Reshaping a minibinder against a bacterial rhodanese domain

A tryptophan, with its broad double ring, lies among phenylalanine, tyrosine and leucine side chains on a rhodanese domain-containing protein from Opitutaceae bacterium TSB47. This patch is the target site for a helical minibinder of 90 residues. All structures here are computed, and every change in binding is a prediction from the modelled interface, not a measurement.

Target sequence: MTFAFFFAVSLGVNQFRGAPMSVLGGKTHVDKDHGKNEGMPENWKYCNLSDMDSFKATGDLLIIDARPGLFYKYGHIPGAISLPAQTNELGRETGKVLSGVPGNRTIVIYCADAQCENAETVAGQVSRHGYGNIYIFSGGWSEWTETGRPVEK

Starting binder sequence: SLIEMIREMLEKVEEVEEIVEELMEAGEDEDELREVQNELEDMRKFAIKQLRKLIKAGGDESALTEIQIEVIYELRKDLKKMRKKYKKRQ

This is the structural model for those sequences.
Amino acid sequence: MTFAFFFAVSLGVNQFRGAPMSVLGGKTHVDKDHGKNEGMPENWKYCNLSDMDSFKATGDLLIIDARPGLFYKYGHIPGAISLPAQTNELGRETGKVLSGVPGNRTIVIYCADAQCENAETVAGQVSRHGYGNIYIFSGGWSEWTETGRPVEK
Amino acid sequence: SLIEMIREMLEKVEEVEEIVEELMEAGEDEDELREVQNELEDMRKFAIKQLRKLIKAGGDESALTEIQIEVIYELRKDLKKMRKKYKKRQ
């Protein structure tokens, strides 16, 4: 029985078609026009560098670094908590990071750059834990460091 | 050169991976050693990515940012520590 192994992978990307949202299109986010009140949509927005400044000014901000944990050690956005997208048992580890975090907390997630999908993976887990104020910093670590912003080790 | 340094690092990653595999086969602390294997794989992926950029640029080190270069030096240092630590346990 040597069938079905070859072709399943590439079809998974088709579910992004026709997303009815005002956010940036394409591979990295989904926004649903949810008329139902029961479901938690897997929903996040994208933010830029100036949005990061506004978030820091307005109150409690939780920043999550979705890069591999080794790179967090070498430098991260000040105040960021490490939660790599490749973490074993990511759902459980997401719950640990979010322990005691109010459900309305602004949560920003980033990874290496605009082409990295790790931030979306983590954002999906955060959304499944009941958080609704989720942003992905789309420029990621690359933009942060290339614009000379402060780095924490 | 930076290319030569990265190639030496990749050889060292492979060496440490072999040491860790032998320790795991001997029944050493599997949770710790599995974490080390994951770190070694992350080091390899990063190193190969930077090596490809440098080769594509004909060895021009400006193909990497200062932060990427700093990470290479930090990886090299951590890899030395790992080798020393796990070779001693072998």
């Amino acid at each position: 029985m040597t069938f079905a192994f070859f072709f399943a992978v590439s079809l998974g990307v088709n579910q992004f078609r026709g997303a009815p949202m005002s956010v940036l299109g394409g591979k990295t986010h989904v926004d649903k026009d949810h008329g139902k009140n029961e479901g938690m949509p897997e929903n996040w927005k994208y933010c830029n560098l100036s949005d990061m400044d506004s978030f820091k000014a307005t109150g409690d901000l939780l920043i999550i670094d979705a890069r591999p944990g080794l790179f967090y050690k070498y430098g991260h956005i000040p105040g960021a908590i490490s939660l790599p997208a490749q973490t074993n048992e990511l759902g459980r580890e997401t719950g640990k990071v979010l322990s005691g975090v109010p459900g309305n907390r602004t949560i920003v997630i980033y990874c290496a750059d605009a082409q990295c999908e790790n931030a979306e993976t983590v954002a999906g887990q955060v959304s499944r834990h009941g958080y609704g104020n989720i942003y992905i910093f789309s420029g990621g670590w690359s933009e942060w460091t290339e614009t000379g912003r402060p780095v924490e080790k | 050169s930076l290319i030569e340094m990265i190639r030496e690092m990749l050889e060292k990653v492979e060496e440490v991976e072999e040491i860790v595999e032998e320790l795991m086969e001997a029944g050493e602390d599997e949770d710790e050693l599995r974490e080390v294997q994951n770190e070694l794989e992350d080091m390899r992926k990063f190193a190969i990515k930077q090596l490809r950029k440098l080769i594509k640029a004909g060895g021009d080190e400006s193909a990497l940012t200062e932060i990427q270069i700093e990470v290479i030096y930090e990886l090299r240092k951590d890899l030395k520590k790992m080798r020393k630590k796990y070779k001693k346990r072998q």

From the binder's second helix, Asp42, Met43 and Phe46 rest on the target's Pro68, Leu70 and Phe71, respectively. From its third, Val71, Glu74, Leu75 and Asp78 gather around target Tyr74, while Ile67 lies against target Trp141 and Thr145. Binder Glu70 and Asp78 form salt bridges with target Lys153 and Lys73, respectively.

Each design mutates the reference, meaning the best binder so far, and is compared with it. The starting sequence is the first reference.

The first design combines p.Phe46Gln, p.Leu75His and p.Asp78Gly. Modelled in complex with the target, it is seemingly a weaker binder. No reliable pose emerges. In the reference, Phe46 covers target Phe71, Leu75 touches target Leu70 and Tyr74, and Asp78 hydrogen-bonds to that tyrosine. Polar replacements and a glycine plausibly suit this greasy surface less well, though their effects cannot be separated.

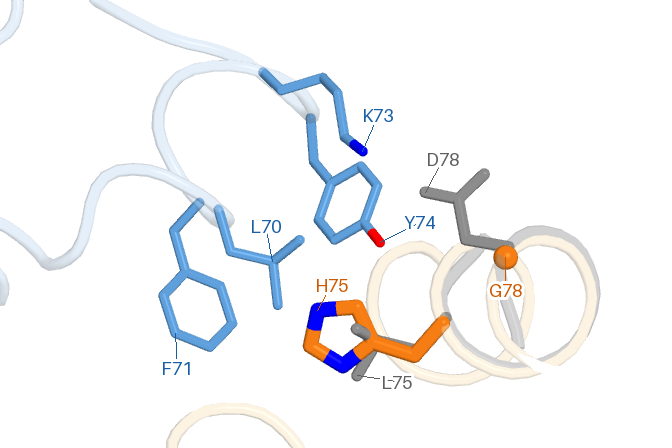
The p.Leu75His and p.Asp78Gly mutations laid onto the earlier pose near target Leu70, Phe71, Lys73 and Tyr74, with old side chains gray, new ones orange and target residues blue. Throughout, dashed lines are the polar contacts of just the one model drawn; only those that persist from model to model count as bonds in the text.

Next come p.Gln50Arg and p.Val71Met. Versus the reference, this variant is predicted to be much the stronger binder. Met71 keeps valine's contacts with target Phe71 and Tyr74 and also reaches Trp141, as a long, flexible side chain can among aromatic rings. Arg50 only grazes target Ser142 and Glu146. The binder shifts, and its Lys53 gains a salt bridge with target Glu146. Methionine is the likelier contributor, but it is not tested alone. Both mutations enter the reference.

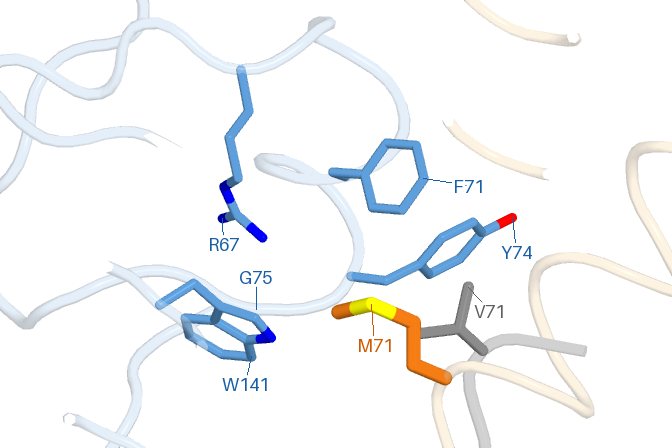
The p.Val71Met mutation beside target Phe71, Tyr74 and Trp141.

The variant with p.Lys49Gly and p.Leu75Arg binds far worse, according to the prediction. Its position on the target becomes uncertain. Glycine cannot reproduce the salt bridge from Lys49 to target Asp113, and arginine brings a charge where Leu75 sits against the nonpolar target residues Leu70 and Phe71. Either could be costly.

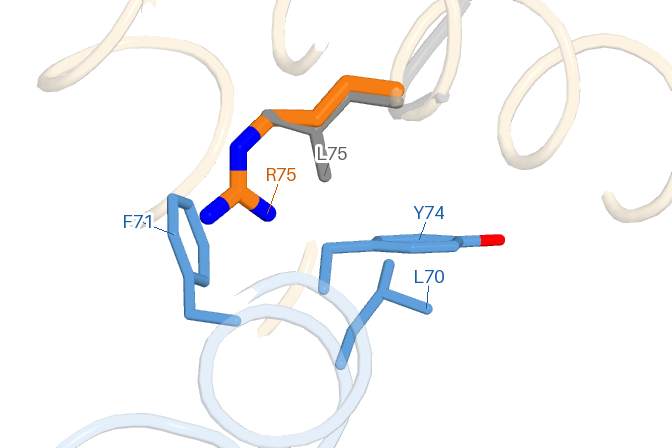
The p.Leu75Arg mutation laid onto the earlier pose, with target Leu70, Phe71 and Tyr74.

With p.Asp42Val, p.Met43Tyr and p.Phe46Ala, predicted affinity sinks far below the reference. The model finds no dependable arrangement. The original side chains together cover target Pro68, Leu70 and Phe71. Alanine removes a ring from this layer while tyrosine adds one elsewhere, so the surfaces may no longer match.

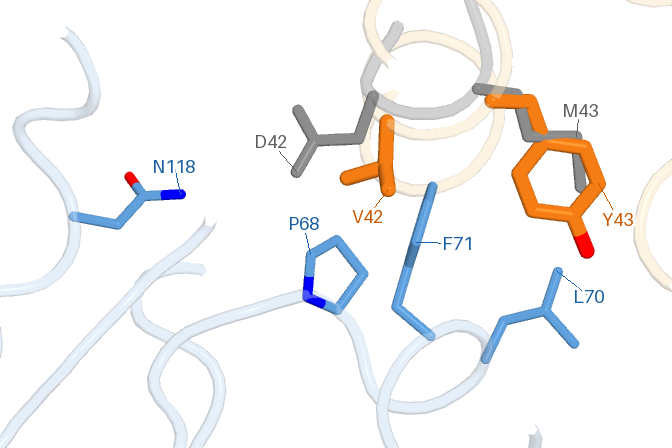
The p.Asp42Val and p.Met43Tyr mutations laid onto the earlier pose near target Pro68, Leu70 and Phe71.

The p.Asp42Gly variant, modelled with the target, appears to be a much stronger binder. Aspartate presses against target Pro68 and Phe71, whereas glycine just brushes Phe71, and binder Ile67 regains a contact with target Thr145. Losing contact can help: a carboxylate held against nonpolar groups gives up water without gaining a partner, and removing it probably relieves that penalty. Gly42 is carried forward.

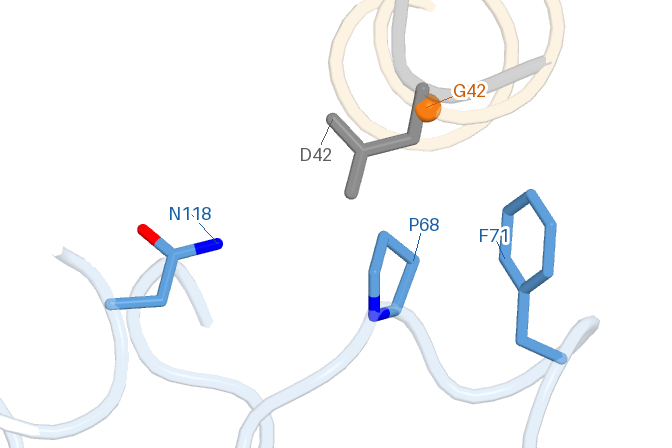
The p.Asp42Gly mutation beside target Pro68, Phe71 and Asn118.

Against this new reference, the p.Glu74Asn variant is expected to be much the weaker binder. Glu74 lies along target Tyr74, and with the shorter, neutral asparagine no pose is trustworthy. The mutation is clearly unfavorable in this background, although that contact alone does not explain so large an effect.

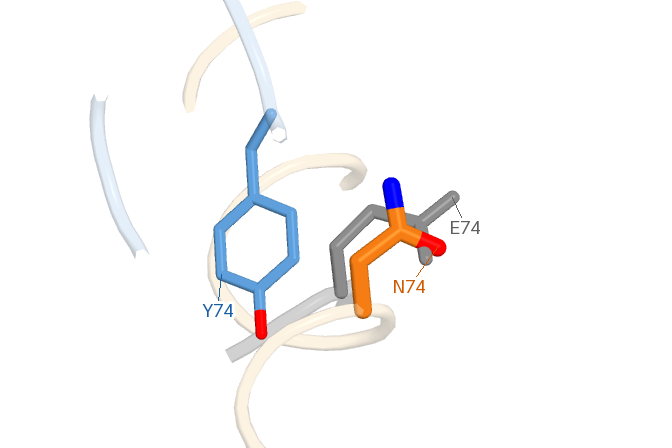
The p.Glu74Asn mutation next to target Tyr74.

A design carrying p.Asn38Thr and p.Met71Thr is predicted to bind worse. Thr38 still touches target Gln86, as asparagine does. Thr71 retains target Phe71 and Tyr74 but falls short of Trp141. The binder moves, gaining contacts around target Tyr74 while its Phe46 and Ile67 also leave the tryptophan. This again suggests that reach matters at binder position 71.

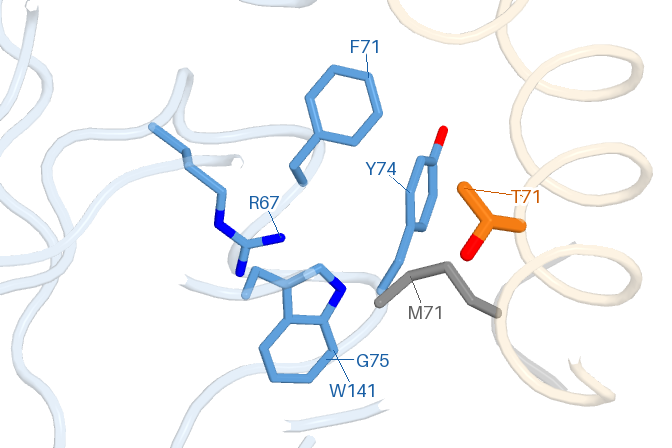
The p.Met71Thr mutation among target Phe71, Tyr74 and Trp141.

For p.Met43Leu, p.Phe46Tyr and p.Asp78Phe together, computed affinity drops well below the reference. Position 43 makes only glancing contact before and after. Tyr46 keeps target Phe71 but loses Trp141, as do binder Ile67 and Gln68. Phe78 touches target Leu70 but gives up aspartate's packing and hydrogen bond with Tyr74. The extra aromatic bulk apparently cannot replace what is lost.

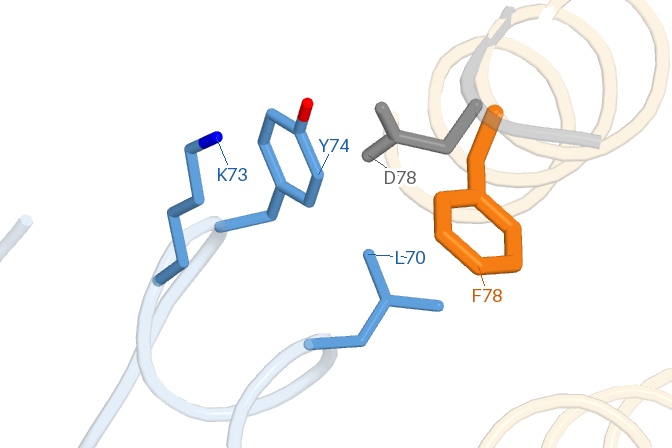
The p.Asp78Phe mutation near target Leu70, Lys73 and Tyr74.

The p.Glu74Lys and p.Asp78Leu variant looks like a far weaker binder in the modelled complex. Lys74 still rests on target Tyr74, but brings a positive charge close to target Lys153. Leu78 keeps target Leu70 and loses its hold on Tyr74, including the hydrogen bond. Repulsion and the missing bond are both reasonable explanations.

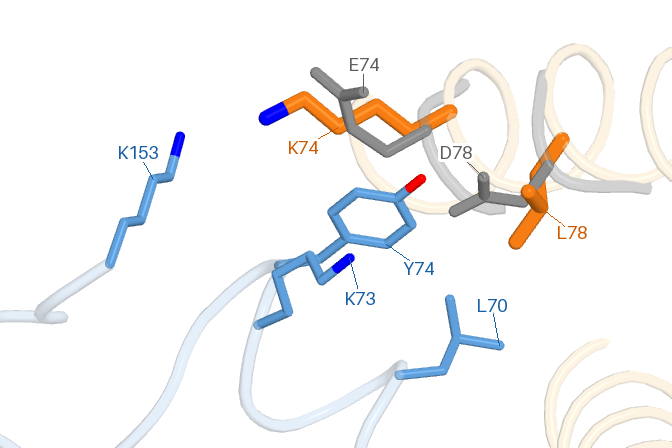
The p.Asp78Leu and p.Glu74Lys mutations with target Leu70, Lys73, Tyr74 and Lys153.

Another design pairs p.Lys53Asn with p.Asp78Gly. Relative to the reference, it is predicted to be weaker by a wide margin. Asn53 loses the salt bridge to target Glu146, and Gly78 scarcely meets target Tyr74. Hydrogen bonds appear elsewhere, including one from binder Asp31 to target Asn88, but seemingly do not compensate.

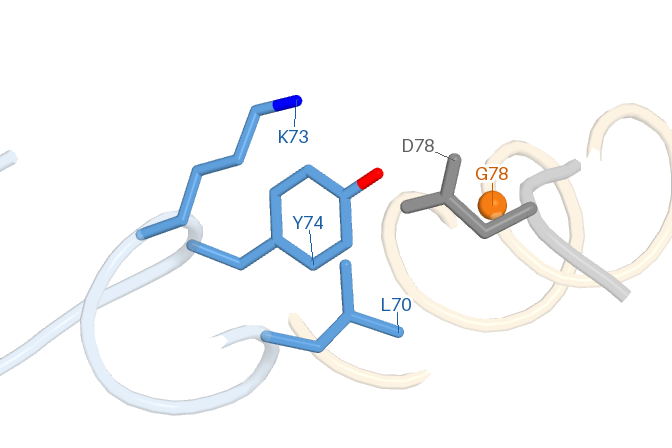
The p.Asp78Gly mutation near target Leu70, Lys73 and Tyr74.

The combination of p.Arg34Phe, p.Phe46Pro and p.Asp78Tyr is expected to bind much worse. It has no convincing pose. The mutations remove Arg34, which hydrogen-bonds to target Asn88, the ring that lies on target Phe71 and Trp141, and the carboxylate that engages target Tyr74. Proline in the middle of the second helix may also bend it, since proline cannot donate a backbone hydrogen bond.

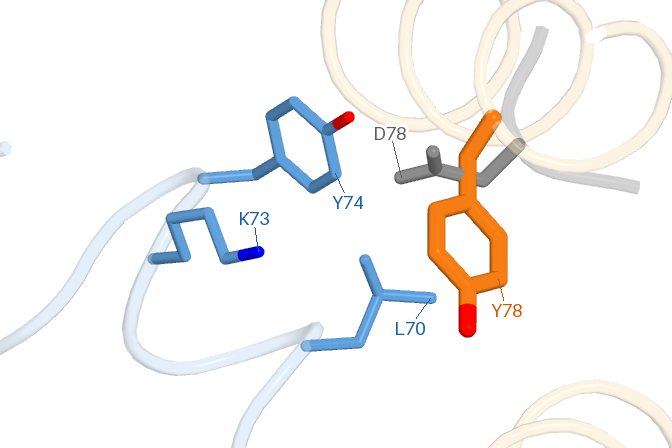
The p.Asp78Tyr mutation with target Leu70, Lys73 and Tyr74.

With p.Gly42Phe, p.Ile67Pro and p.Glu74Asn, predicted affinity rises above the reference. Where glycine makes almost no contact, Phe42 nestles against target Pro68, Phe71, Cys111, Cys116 and Asn118. An uncharged ring suits this largely nonpolar recess, consistent with the earlier benefit of removing aspartate. Pro67 keeps target Thr145 and Val151 but loses Trp141; it sits near the start of its helix, where proline is more easily accommodated. Asn74 packs against target Tyr74, despite faring badly alone. Phe42 may offset that cost, but no design isolates it. All three mutations join the reference.

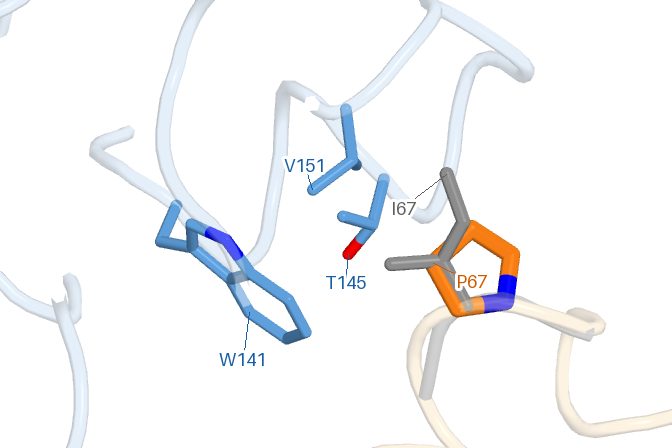
The p.Ile67Pro mutation near target Trp141, Thr145 and Val151, with the old binder laid onto the new pose.

The variant bearing p.Phe42Tyr, p.Arg52His and p.Leu75Tyr is, as modelled, a much weaker binder. The complex cannot be placed with confidence. Arg52 has no lasting contact with the target, so suspicion falls on the tyrosines. One adds a hydroxyl to the ring in the recess, and the other may crowd target Leu70 and Phe71, where leucine fits.

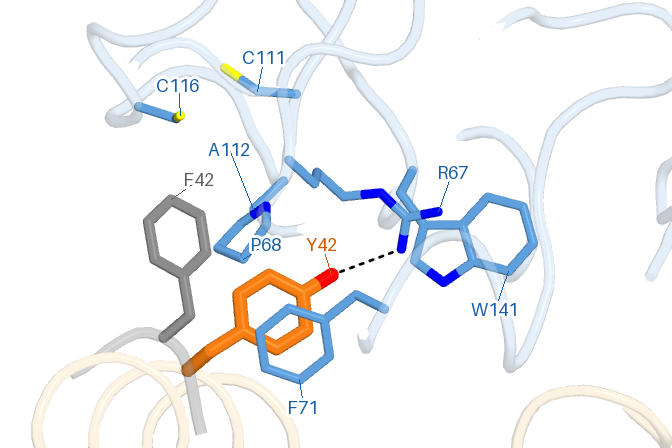
The p.Phe42Tyr mutation with target Pro68, Phe71, Cys111 and Cys116.

Compared with the reference, the p.Glu11Arg variant is predicted to be about an equally good binder. Position 11 lies in the binder's first helix, and neither side chain holds a contact with the target, which probably explains why reversing the charge matters so little. The reference keeps Glu11.

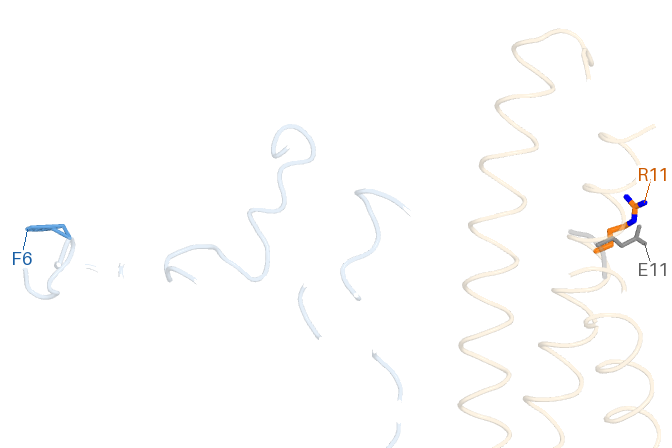
The p.Glu11Arg mutation, shown with target Phe6.

The design with p.Gln68Val and p.Asn74Met binds far worse in the prediction. Gln68 both packs against and hydrogen-bonds to target Thr145, whereas the short, nonpolar valine hardly reaches it. Met74 maintains contact with target Tyr74, but the binder shifts and its Pro67 also leaves the threonine. A loosened grip on target Thr145 is a plausible cause.

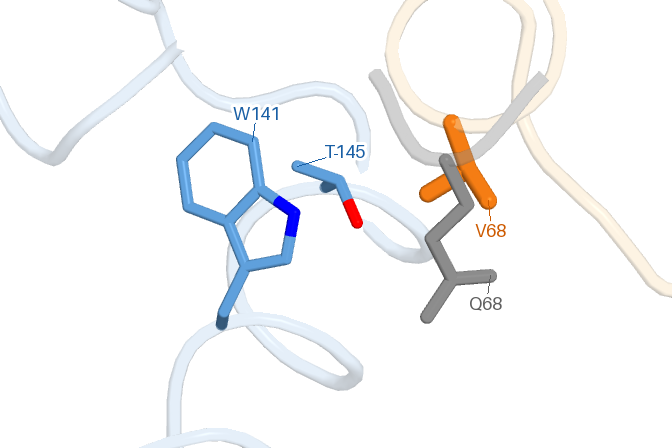
The p.Gln68Val mutation near target Trp141 and Thr145, with the old binder laid onto the new pose.

When p.Asn38Ile accompanies p.Thr65Ala, expected affinity falls far beneath the reference. No pose is well supported. In the reference, Asn38 touches target Gln86, and Thr65, in the loop before the third helix, hydrogen-bonds to the backbone of target Thr145. Alanine has no hydroxyl to offer, and isoleucine may suit a polar neighbor poorly; either could contribute.

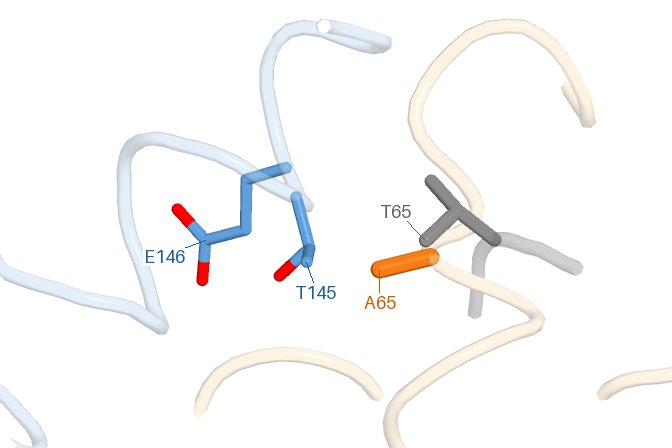
The p.Thr65Ala mutation beside target Thr145 and Glu146.

The p.Asp78Glu variant, modelled on the target, is seemingly no different as a binder. Glutamate preserves the packing against target Leu70 and Tyr74 and the hydrogen bond to the tyrosine, suggesting that either acid serves. It adds a salt bridge to target Lys73, but such pairs often yield little when exposed to water. Asp78 stays.

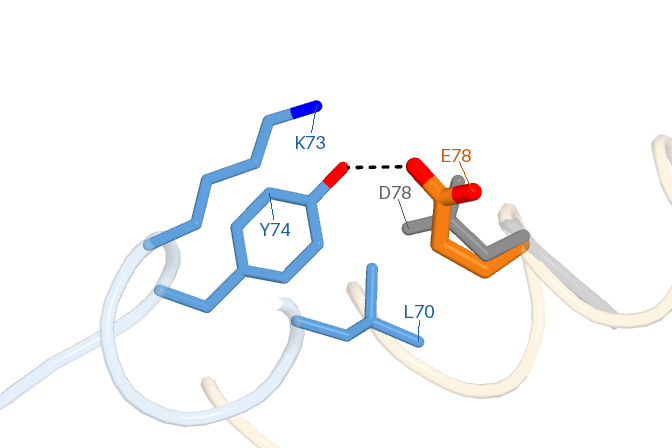
The p.Asp78Glu mutation with target Leu70, Lys73 and Tyr74.

A further design brings together p.Arg50Gln, p.Gln68Arg and p.Met71Phe. Versus the reference, it is predicted to be much the weaker binder. Gln50 loses a faint contact with target Ser142. Arg68 hydrogen-bonds to target Ser142 and Thr145 and pairs with Glu146, while the new phenylalanine keeps methionine's partners and adds target Gly75. Packing on target Thr145 by binder positions 67 and 68 disappears, but the contacts, richer overall, do not readily explain the result.

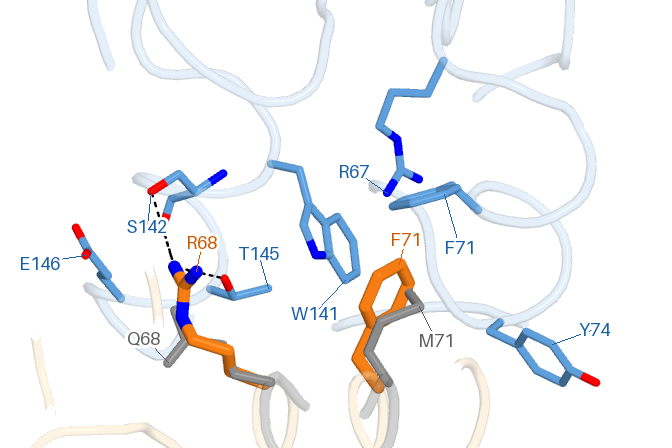
The p.Met71Phe and p.Gln68Arg mutations among target Phe71, Tyr74, Trp141, Ser142, Thr145 and Glu146.

The best design overall therefore carries p.Asp42Phe, p.Gln50Arg, p.Ile67Pro, p.Val71Met and p.Glu74Asn. It has a confidently modelled interface and is predicted to bind far better than the starting design.

Final binder sequence: SLIEMIREMLEKVEEVEEIVEELMEAGEDEDELREVQNELEFMRKFAIKRLRKLIKAGGDESALTEPQIEMIYNLRKDLKKMRKKYKKRQ

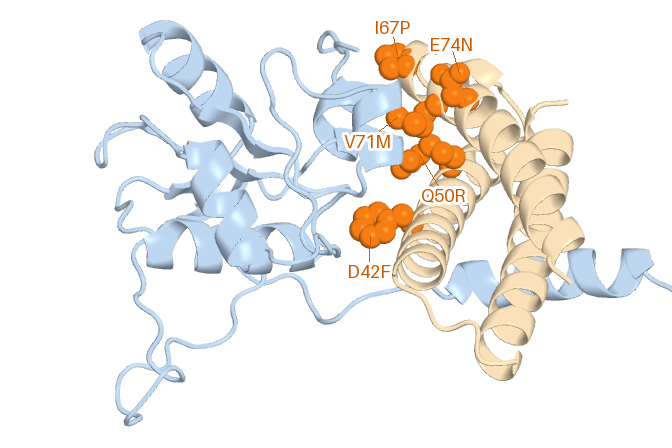
The whole final complex, with the target pale blue, the binder pale orange and the side chains that differ from the start as orange spheres.

For this target, the predictions favor a nonpolar center. Binder position 42 does best without a charge, and the leading design puts phenylalanine there, between target Pro68, Phe71 and the nearby cysteines. Binder Met71 spans target Phe71, Tyr74 and Trp141, while binder Phe46 and Leu75 complete the cover over target Phe71 and Leu70.

Around that center, the predictions favor matched polar partners: an acid at binder position 78 for target Tyr74, lysines at 49 and 53 for target Asp113 and Glu146, and binder Thr65 and Gln68 for target Thr145. Binder Glu70 pairs with target Lys153, though it is never varied. Most of these preferences come from combined mutations, so they remain inferences.

The changes to avoid, on this computed evidence, are aspartate at binder position 42, a short side chain at 71, polar or bulky replacements at 75, loss of the phenylalanine at 46 or the acid at 78, and a positive charge at 74, near target Lys153. Asparagine at binder position 74 is tolerated only alongside the mutations that arrive with it, so each substitution needs judging in the sequence that will carry it.